# Side-chain changes in a minibinder for an ECF sigma factor

The starting design was a 67-residue, three-helix minibinder whose first two helices lay against a largely helical surface of its target, an RNA polymerase sigma-70 factor (ECF subfamily) from Chitinophaga.

Target sequence: MAKIMCVDLPEQEKEKIFKSLFELFNSRLLLFAESMLSANEEAADLVQEAFVALWQRMDSFDNLQAIKVFLYLTVKNKCLNIFKHEKVVRRFTDGYMPEPEDKHIMARLIEAEVLGEVQQALTKLPAGCRNVLHLSYFEGLRNNEIADRLNISINTVKTQKARALRLMRDLLKKQPFHFLFFFGNIF

Starting binder: MSREKREKRRLRNLLMFLMGLLYSDDPGEIIDLALYADDVDDDDEEAIEEVDEELEEVFEDALEVVL

A model of the two together, with the target as the first chain:
Amino acid sequence: MAKIMCVDLPEQEKEKIFKSLFELFNSRLLLFAESMLSANEEAADLVQEAFVALWQRMDSFDNLQAIKVFLYLTVKNKCLNIFKHEKVVRRFTDGYMPEPEDKHIMARLIEAEVLGEVQQALTKLPAGCRNVLHLSYFEGLRNNEIADRLNISINTVKTQKARALRLMRDLLKKQPFHFLFFFGNIF
Amino acid sequence: MSREKREKRRLRNLLMFLMGLLYSDDPGEIIDLALYADDVDDDDEEAIEEVDEELEEVFEDALEVVL
């Protein structure tokens, strides 16, 4: 785990750490915001605003977990503010839109974290089996379509999928899902 | 079934398979199910339901280990 010590850092070092935090958390936060807003185009803007807020407060944090908590809470609050604004607008159109319950928000956080860990683990796979797994599960291609795309046999597609799943299991075991208690307060 | 719907179903299934793999004593069985599920015709509603039932069993077994 990278050491996060932002106190008294030169501007160039602060920028380097910030870019690393963006690469680590941006996709997870976007998935979370999109799940909260049902793929609303505002999700990307809210995530960018959260990183702006992080930049302004980087000196306040001394560990990665605290930064993760700050980013998720910031995005959550921004999403909830959108619901409050939409509720006012819908008043004029006879619409009703209830605020999300805490348990549904927690489920979205867990889902985003799991998908983020999966995506990071994928980057550690050998390219051959990574490509097969990505085409199959993220692009939805059938085995024969993958075989044609990659110019390999269908049997090789199946062998590479099995290899990819075994490697993913090993990679995810090294990063236990204890992060599922990240916001749960269950201990 | 549209490609977009297949993508969403496939991603959900991947997460369920990985949950099963992490908490199963027999990862080979889970991998076999994943390979079978990927060969199921999108129009074969009975086979899709069969895969969904087996996935629910995998998920419930994983939850018993975690909880």

Binder helix 1 presented arginines to the region around the target's G140–R142 loop, followed by a row of leucines along a hydrophobic surface. Helix 2 brought aspartates up to target K158 and K161. All structures and binding outcomes described here were computed, not measured. Each mutant was built on and compared with the baseline, the best design up to that point.

## Helices 1 and 2 against the target

The mutation D38P replaced a helix 2 aspartate that hydrogen-bonded to target S136 and Y137 and formed a salt bridge with K161. The mutant scored far below the baseline and could not be placed reliably on the target. Proline removes the charge and tends to disrupt helices, and either effect may have mattered.

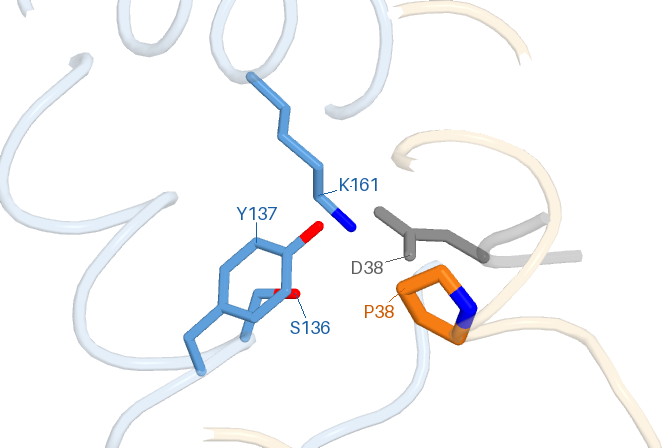
D38P beside target S136, Y137 and K161, with the old side chain gray, the new one orange and target residues blue. Dashes in these pictures mark polar contacts in a single prediction; the text follows the consensus of the predictions, so the two can differ.

L15F/I31W enlarged two binder residues: L15, which rested on target V114 and L115, and I31, which rested on target A162 and R166. The pair was predicted to impair binding severely. No dependable bound arrangement emerged, perhaps through crowding, although neither ring could be blamed individually.

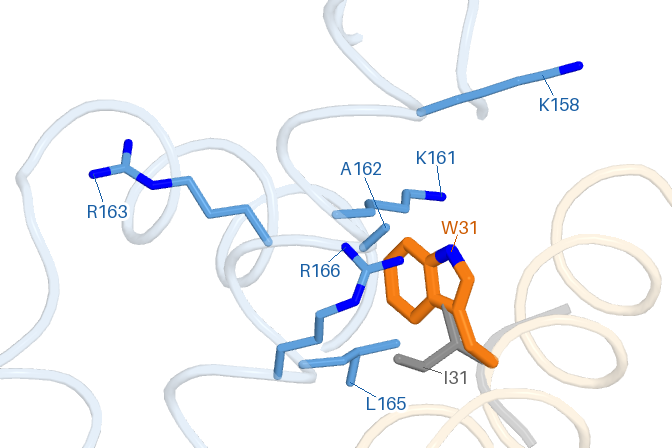
I31W, overlaid on the baseline's pose, near target A162, L165 and R166.

L18A shortened a helix 1 leucine that contacted target M168 and L172. This mutant was far superior by the score and became the baseline. The alanine only grazed target V114, V118 and L172, but binder L14 now reached target L133, and binder M19 met target I110 and V114. Removing bulk probably let the surrounding helix settle more closely.

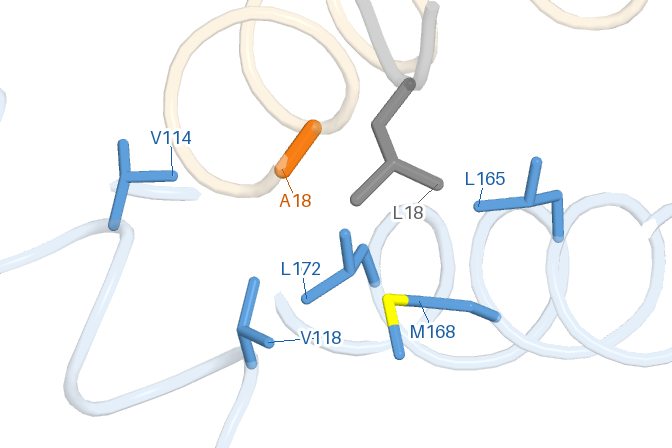
L18A among target V114, V118, M168 and L172.

L21I altered the branching of a side chain lying against target L165 and R169. It scored far below the baseline. Isoleucine kept target R169 but exchanged L165 for L172, and binder D39 lost its salt bridge to target K158. Branching next to the backbone may have shifted the fit of both helices.

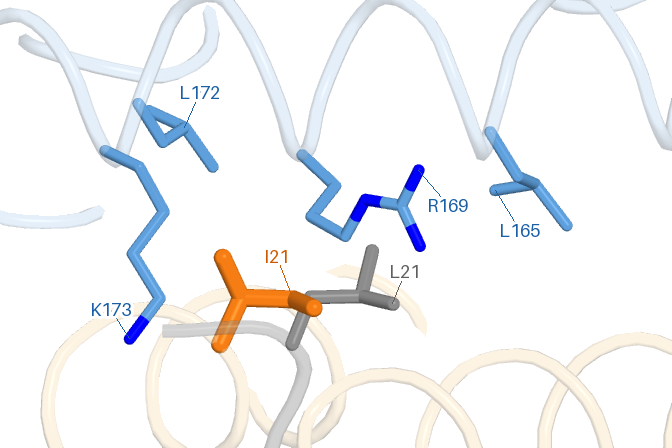
L21I with target L165, R169, L172 and K173.

## Around target Y137 and the adjoining loop

D38Q put a neutral amide in place of the carboxylate engaging target Y137 and K161. The result was far inferior by the score. Glutamine touched K161 but made neither the salt bridge nor the hydrogen bond to Y137, suggesting that this site needed a short, negatively charged side chain.

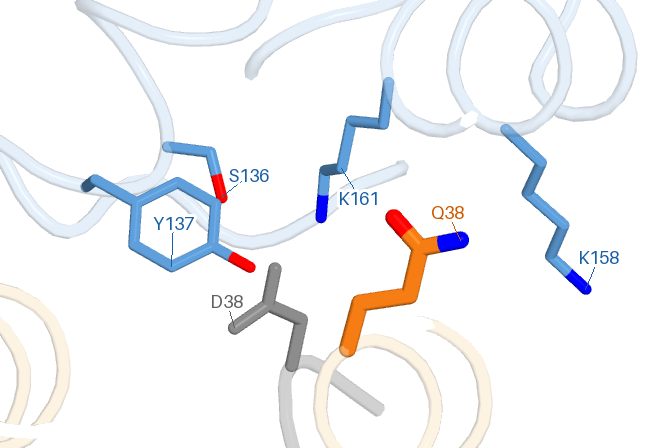
D38Q near target S136, Y137, K158 and K161.

R10L removed an arginine that hydrogen-bonded to target S136 and the L141 backbone, leaned on Y137 and lay near the positive K161. The mutant scored about level with the baseline and was not kept. Leucine rested against target Y137 and G140. Nonpolar contact and relief of charge repulsion may have offset the lost hydrogen bonds.

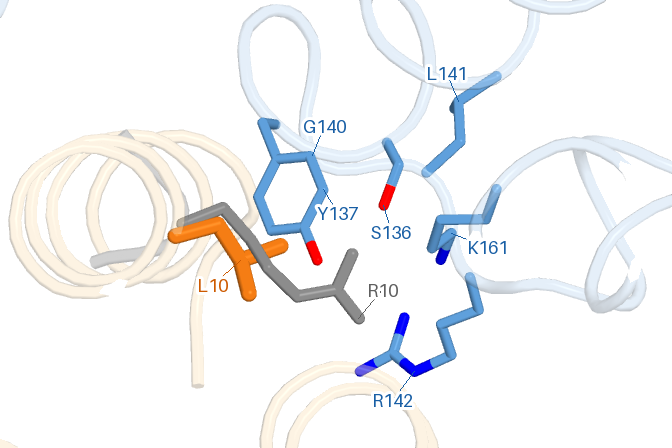
R10L beside target S136, Y137, G140 and K161.

A34R introduced a long, charged side chain where alanine had just brushed target Y137 and L165. It was predicted to impair binding greatly, and the binder's placement became uncertain. The alanine's light contact probably did not mean that there was room for arginine.

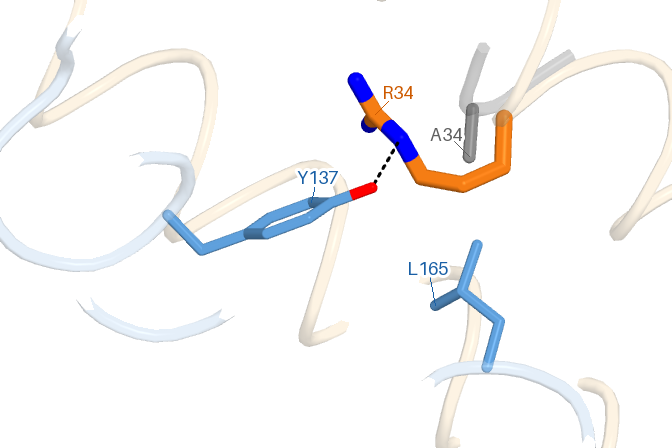
A34R next to target Y137 and L165.

## Along helix 1 and onto helix 3

R6D/L22W changed both ends of helix 1. R6 had bonded to the target's G140 backbone and paired with E145, while L22 had contacted target L172, K173 and F177. The mutant scored far below the baseline. Tryptophan reached target V114 and E117 and hydrogen-bonded to the L172 backbone, whereas aspartate found no lasting partner. The charge reversal, the added bulk or both could have been responsible.

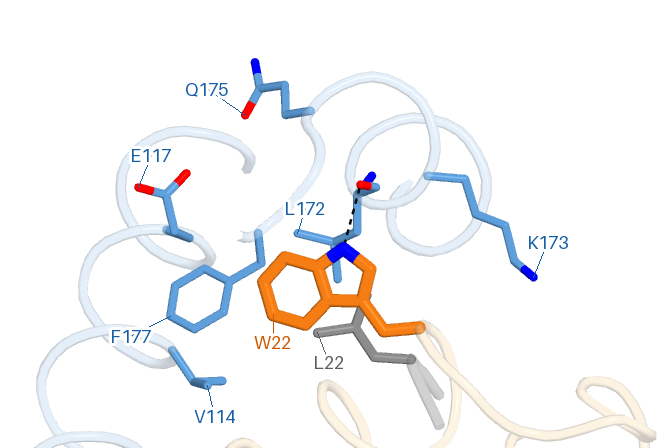
L22W among target V114, E117, L172 and F177.

M16Y replaced a methionine that had no stable contact with the target. The mutant scored above the baseline, so M16Y was carried forward with L18A. Tyrosine lay against target E111 and hydrogen-bonded to it, while binder L15 lost contact with that glutamate. A ring tipped with a hydroxyl apparently gave an idle position a useful polar partner.

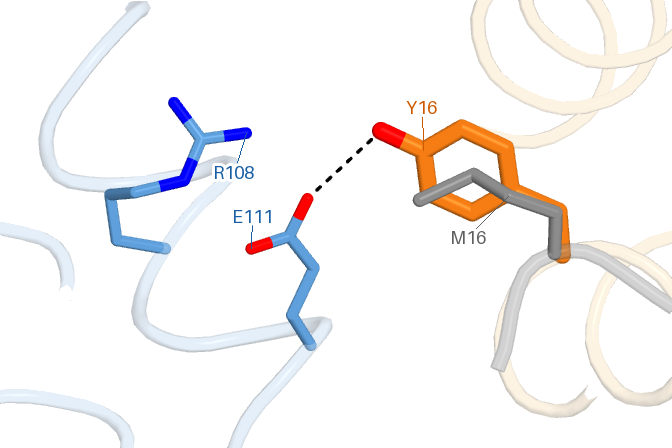
M16Y near target R108 and E111.

R6M/L63Y exchanged the arginine engaging target G140 and E145, along with a helix 3 leucine touching target A107 and I110. This combination was inferior by the score. The new tyrosine added contact with target M106 and a hydrogen bond to the K103 backbone, but methionine held no partner, and binder Y16 lost its bond to target E111. The losses plausibly outweighed the gains, though the two mutations were not separated.

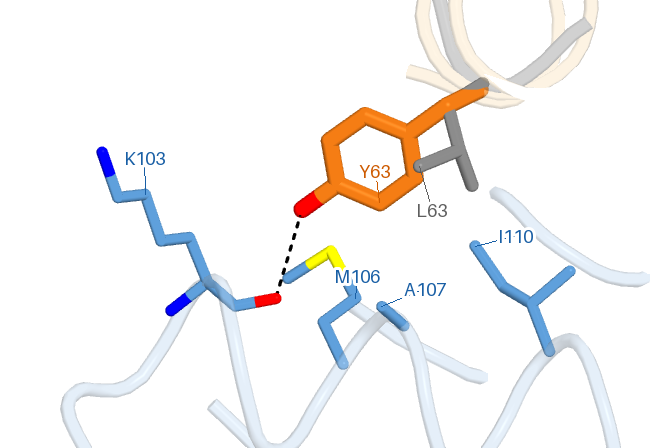
L63Y with target K103, M106, A107 and I110.

In L11R/Y23V, the original leucine contacted target F138 and shared a backbone hydrogen bond with Y137, while the tyrosine skimmed target F177 and F179. The mutant scored far below the baseline. Arginine still touched F138, valine made no persistent contact, and binder Y16 and D38 lost their hydrogen bonds to the target. A charge in hydrophobic surroundings was one possible cause, but Y23V may also have contributed.

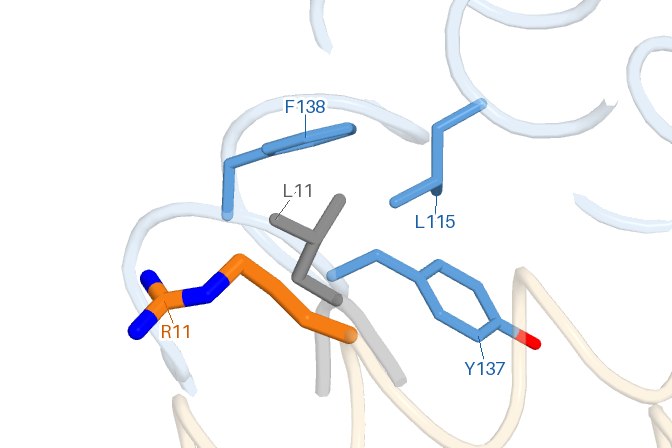
L11R beside target L115, Y137 and F138.

## The surface from target S136 to R169

R10L/D38Y replaced both the arginine bonded to target S136 and L141 and the aspartate bonded to target Y137 and K161. Together they were predicted to impair binding severely. Leucine again met target Y137 and G140, and tyrosine reached the target's L141 backbone, but the K161 salt bridge was gone. Since R10L alone had been neutral on an earlier baseline, D38Y was the likelier cause, consistent with the other replacements of D38.

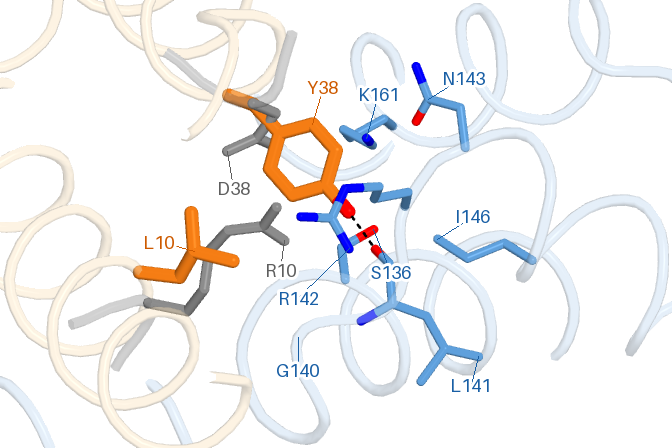
D38Y and R10L near target S136, G140, L141 and K161.

R10I/L21A changed the same arginine and trimmed the leucine lying on target L165 and R169. The mutant was far inferior by the score. Isoleucine retained only target Y137, and alanine only target R169. As with L21I, position 21 lost target L165, which suggested a need for leucine's shape, although R10I was never tested alone.

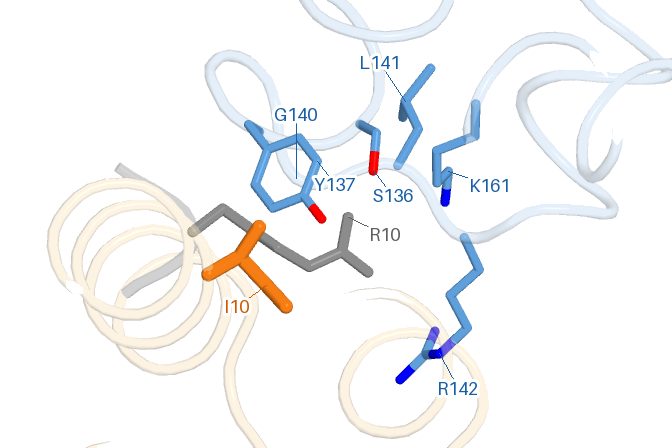
R10I beside target S136, Y137, L141 and K161.

## The hydrophobic face and its rim

E60D shortened a helix 3 glutamate with no regular target partner. Predicted binding was essentially unchanged, and the baseline stood. Aspartate likewise made no lasting contact, as might be expected of a conservative change outside the contact surface.

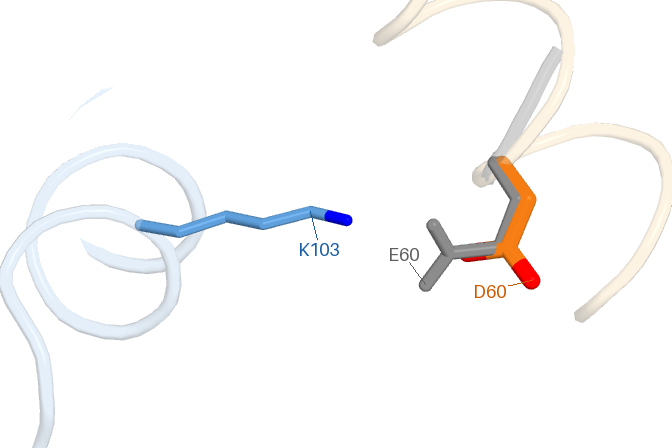
E60D with target K103.

L15I/L22V placed beta-branched residues at two binder positions, the first facing target V114 and L115, the second target L172, K173 and F177. The pair was predicted to improve binding and joined the baseline. Isoleucine added target E111, valine kept target L172 and F177, and binder L11 and Y23 gained contacts with target L115 and F177, respectively. Modest reshaping may have seated helix 1 better, but neither mutation could be credited alone.

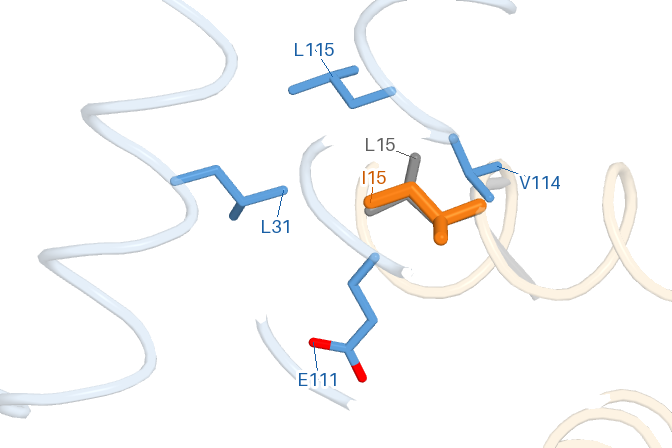
L15I among target L31, E111, V114 and L115.

P27A/F59K replaced a proline touching target R169 and a phenylalanine lying on target A107 and E111. The mutant scored about the same as the baseline and was not adopted. Alanine preserved the R169 contact, lysine only grazed target E111, and binder Y16 lost its hydrogen bond there. The contacts did not explain why these losses cost so little.

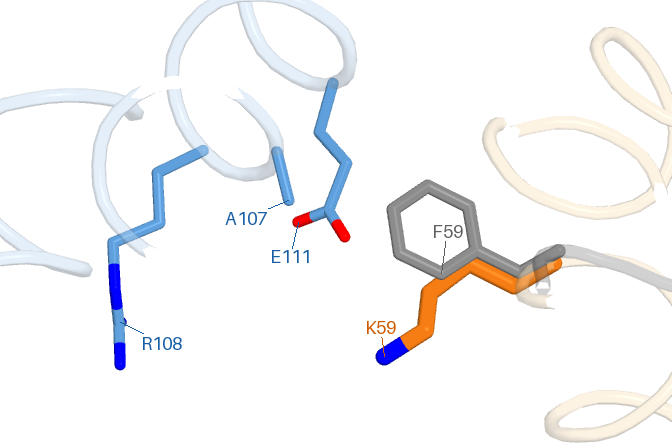
F59K near target A107, R108 and E111.

## The whole interface

The best design carried L15I/M16Y/L18A/L22V. It scored far above the start, and its interface was predicted with confidence.

Final binder: MSREKREKRRLRNLIYFAMGLVYSDDPGEIIDLALYADDVDDDDEEAIEEVDEELEEVFEDALEVVL

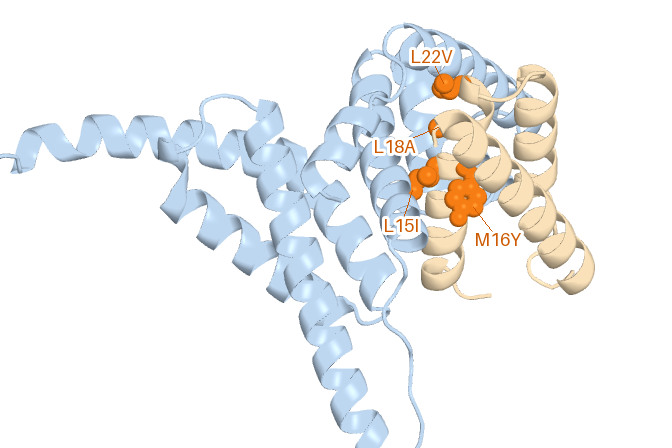
The final complex, with the target pale blue, the binder pale orange and the side chains of L15I/M16Y/L18A/L22V as orange spheres.

The predictions favored a closely fitting hydrophobic face on binder helix 1: leucines at 11, 14 and 21, a small residue at 18, and isoleucine at 15 together with valine at 22. Beside that face, they favored tyrosine at 16 for target E111 and aspartate at 38 for target Y137 and K161. The best design also retained salt bridges from binder R6, D39 and D42 to target E145, K158 and R142, respectively, while binder position 10 tolerated leucine.

The predictions argued against replacing binder D38, reshaping L21 or putting arginine at 34. Less certainly, because the evidence came from double mutants, they disfavored large aromatics at 15, 22 and 31, a charge at 11 and the loss of R6.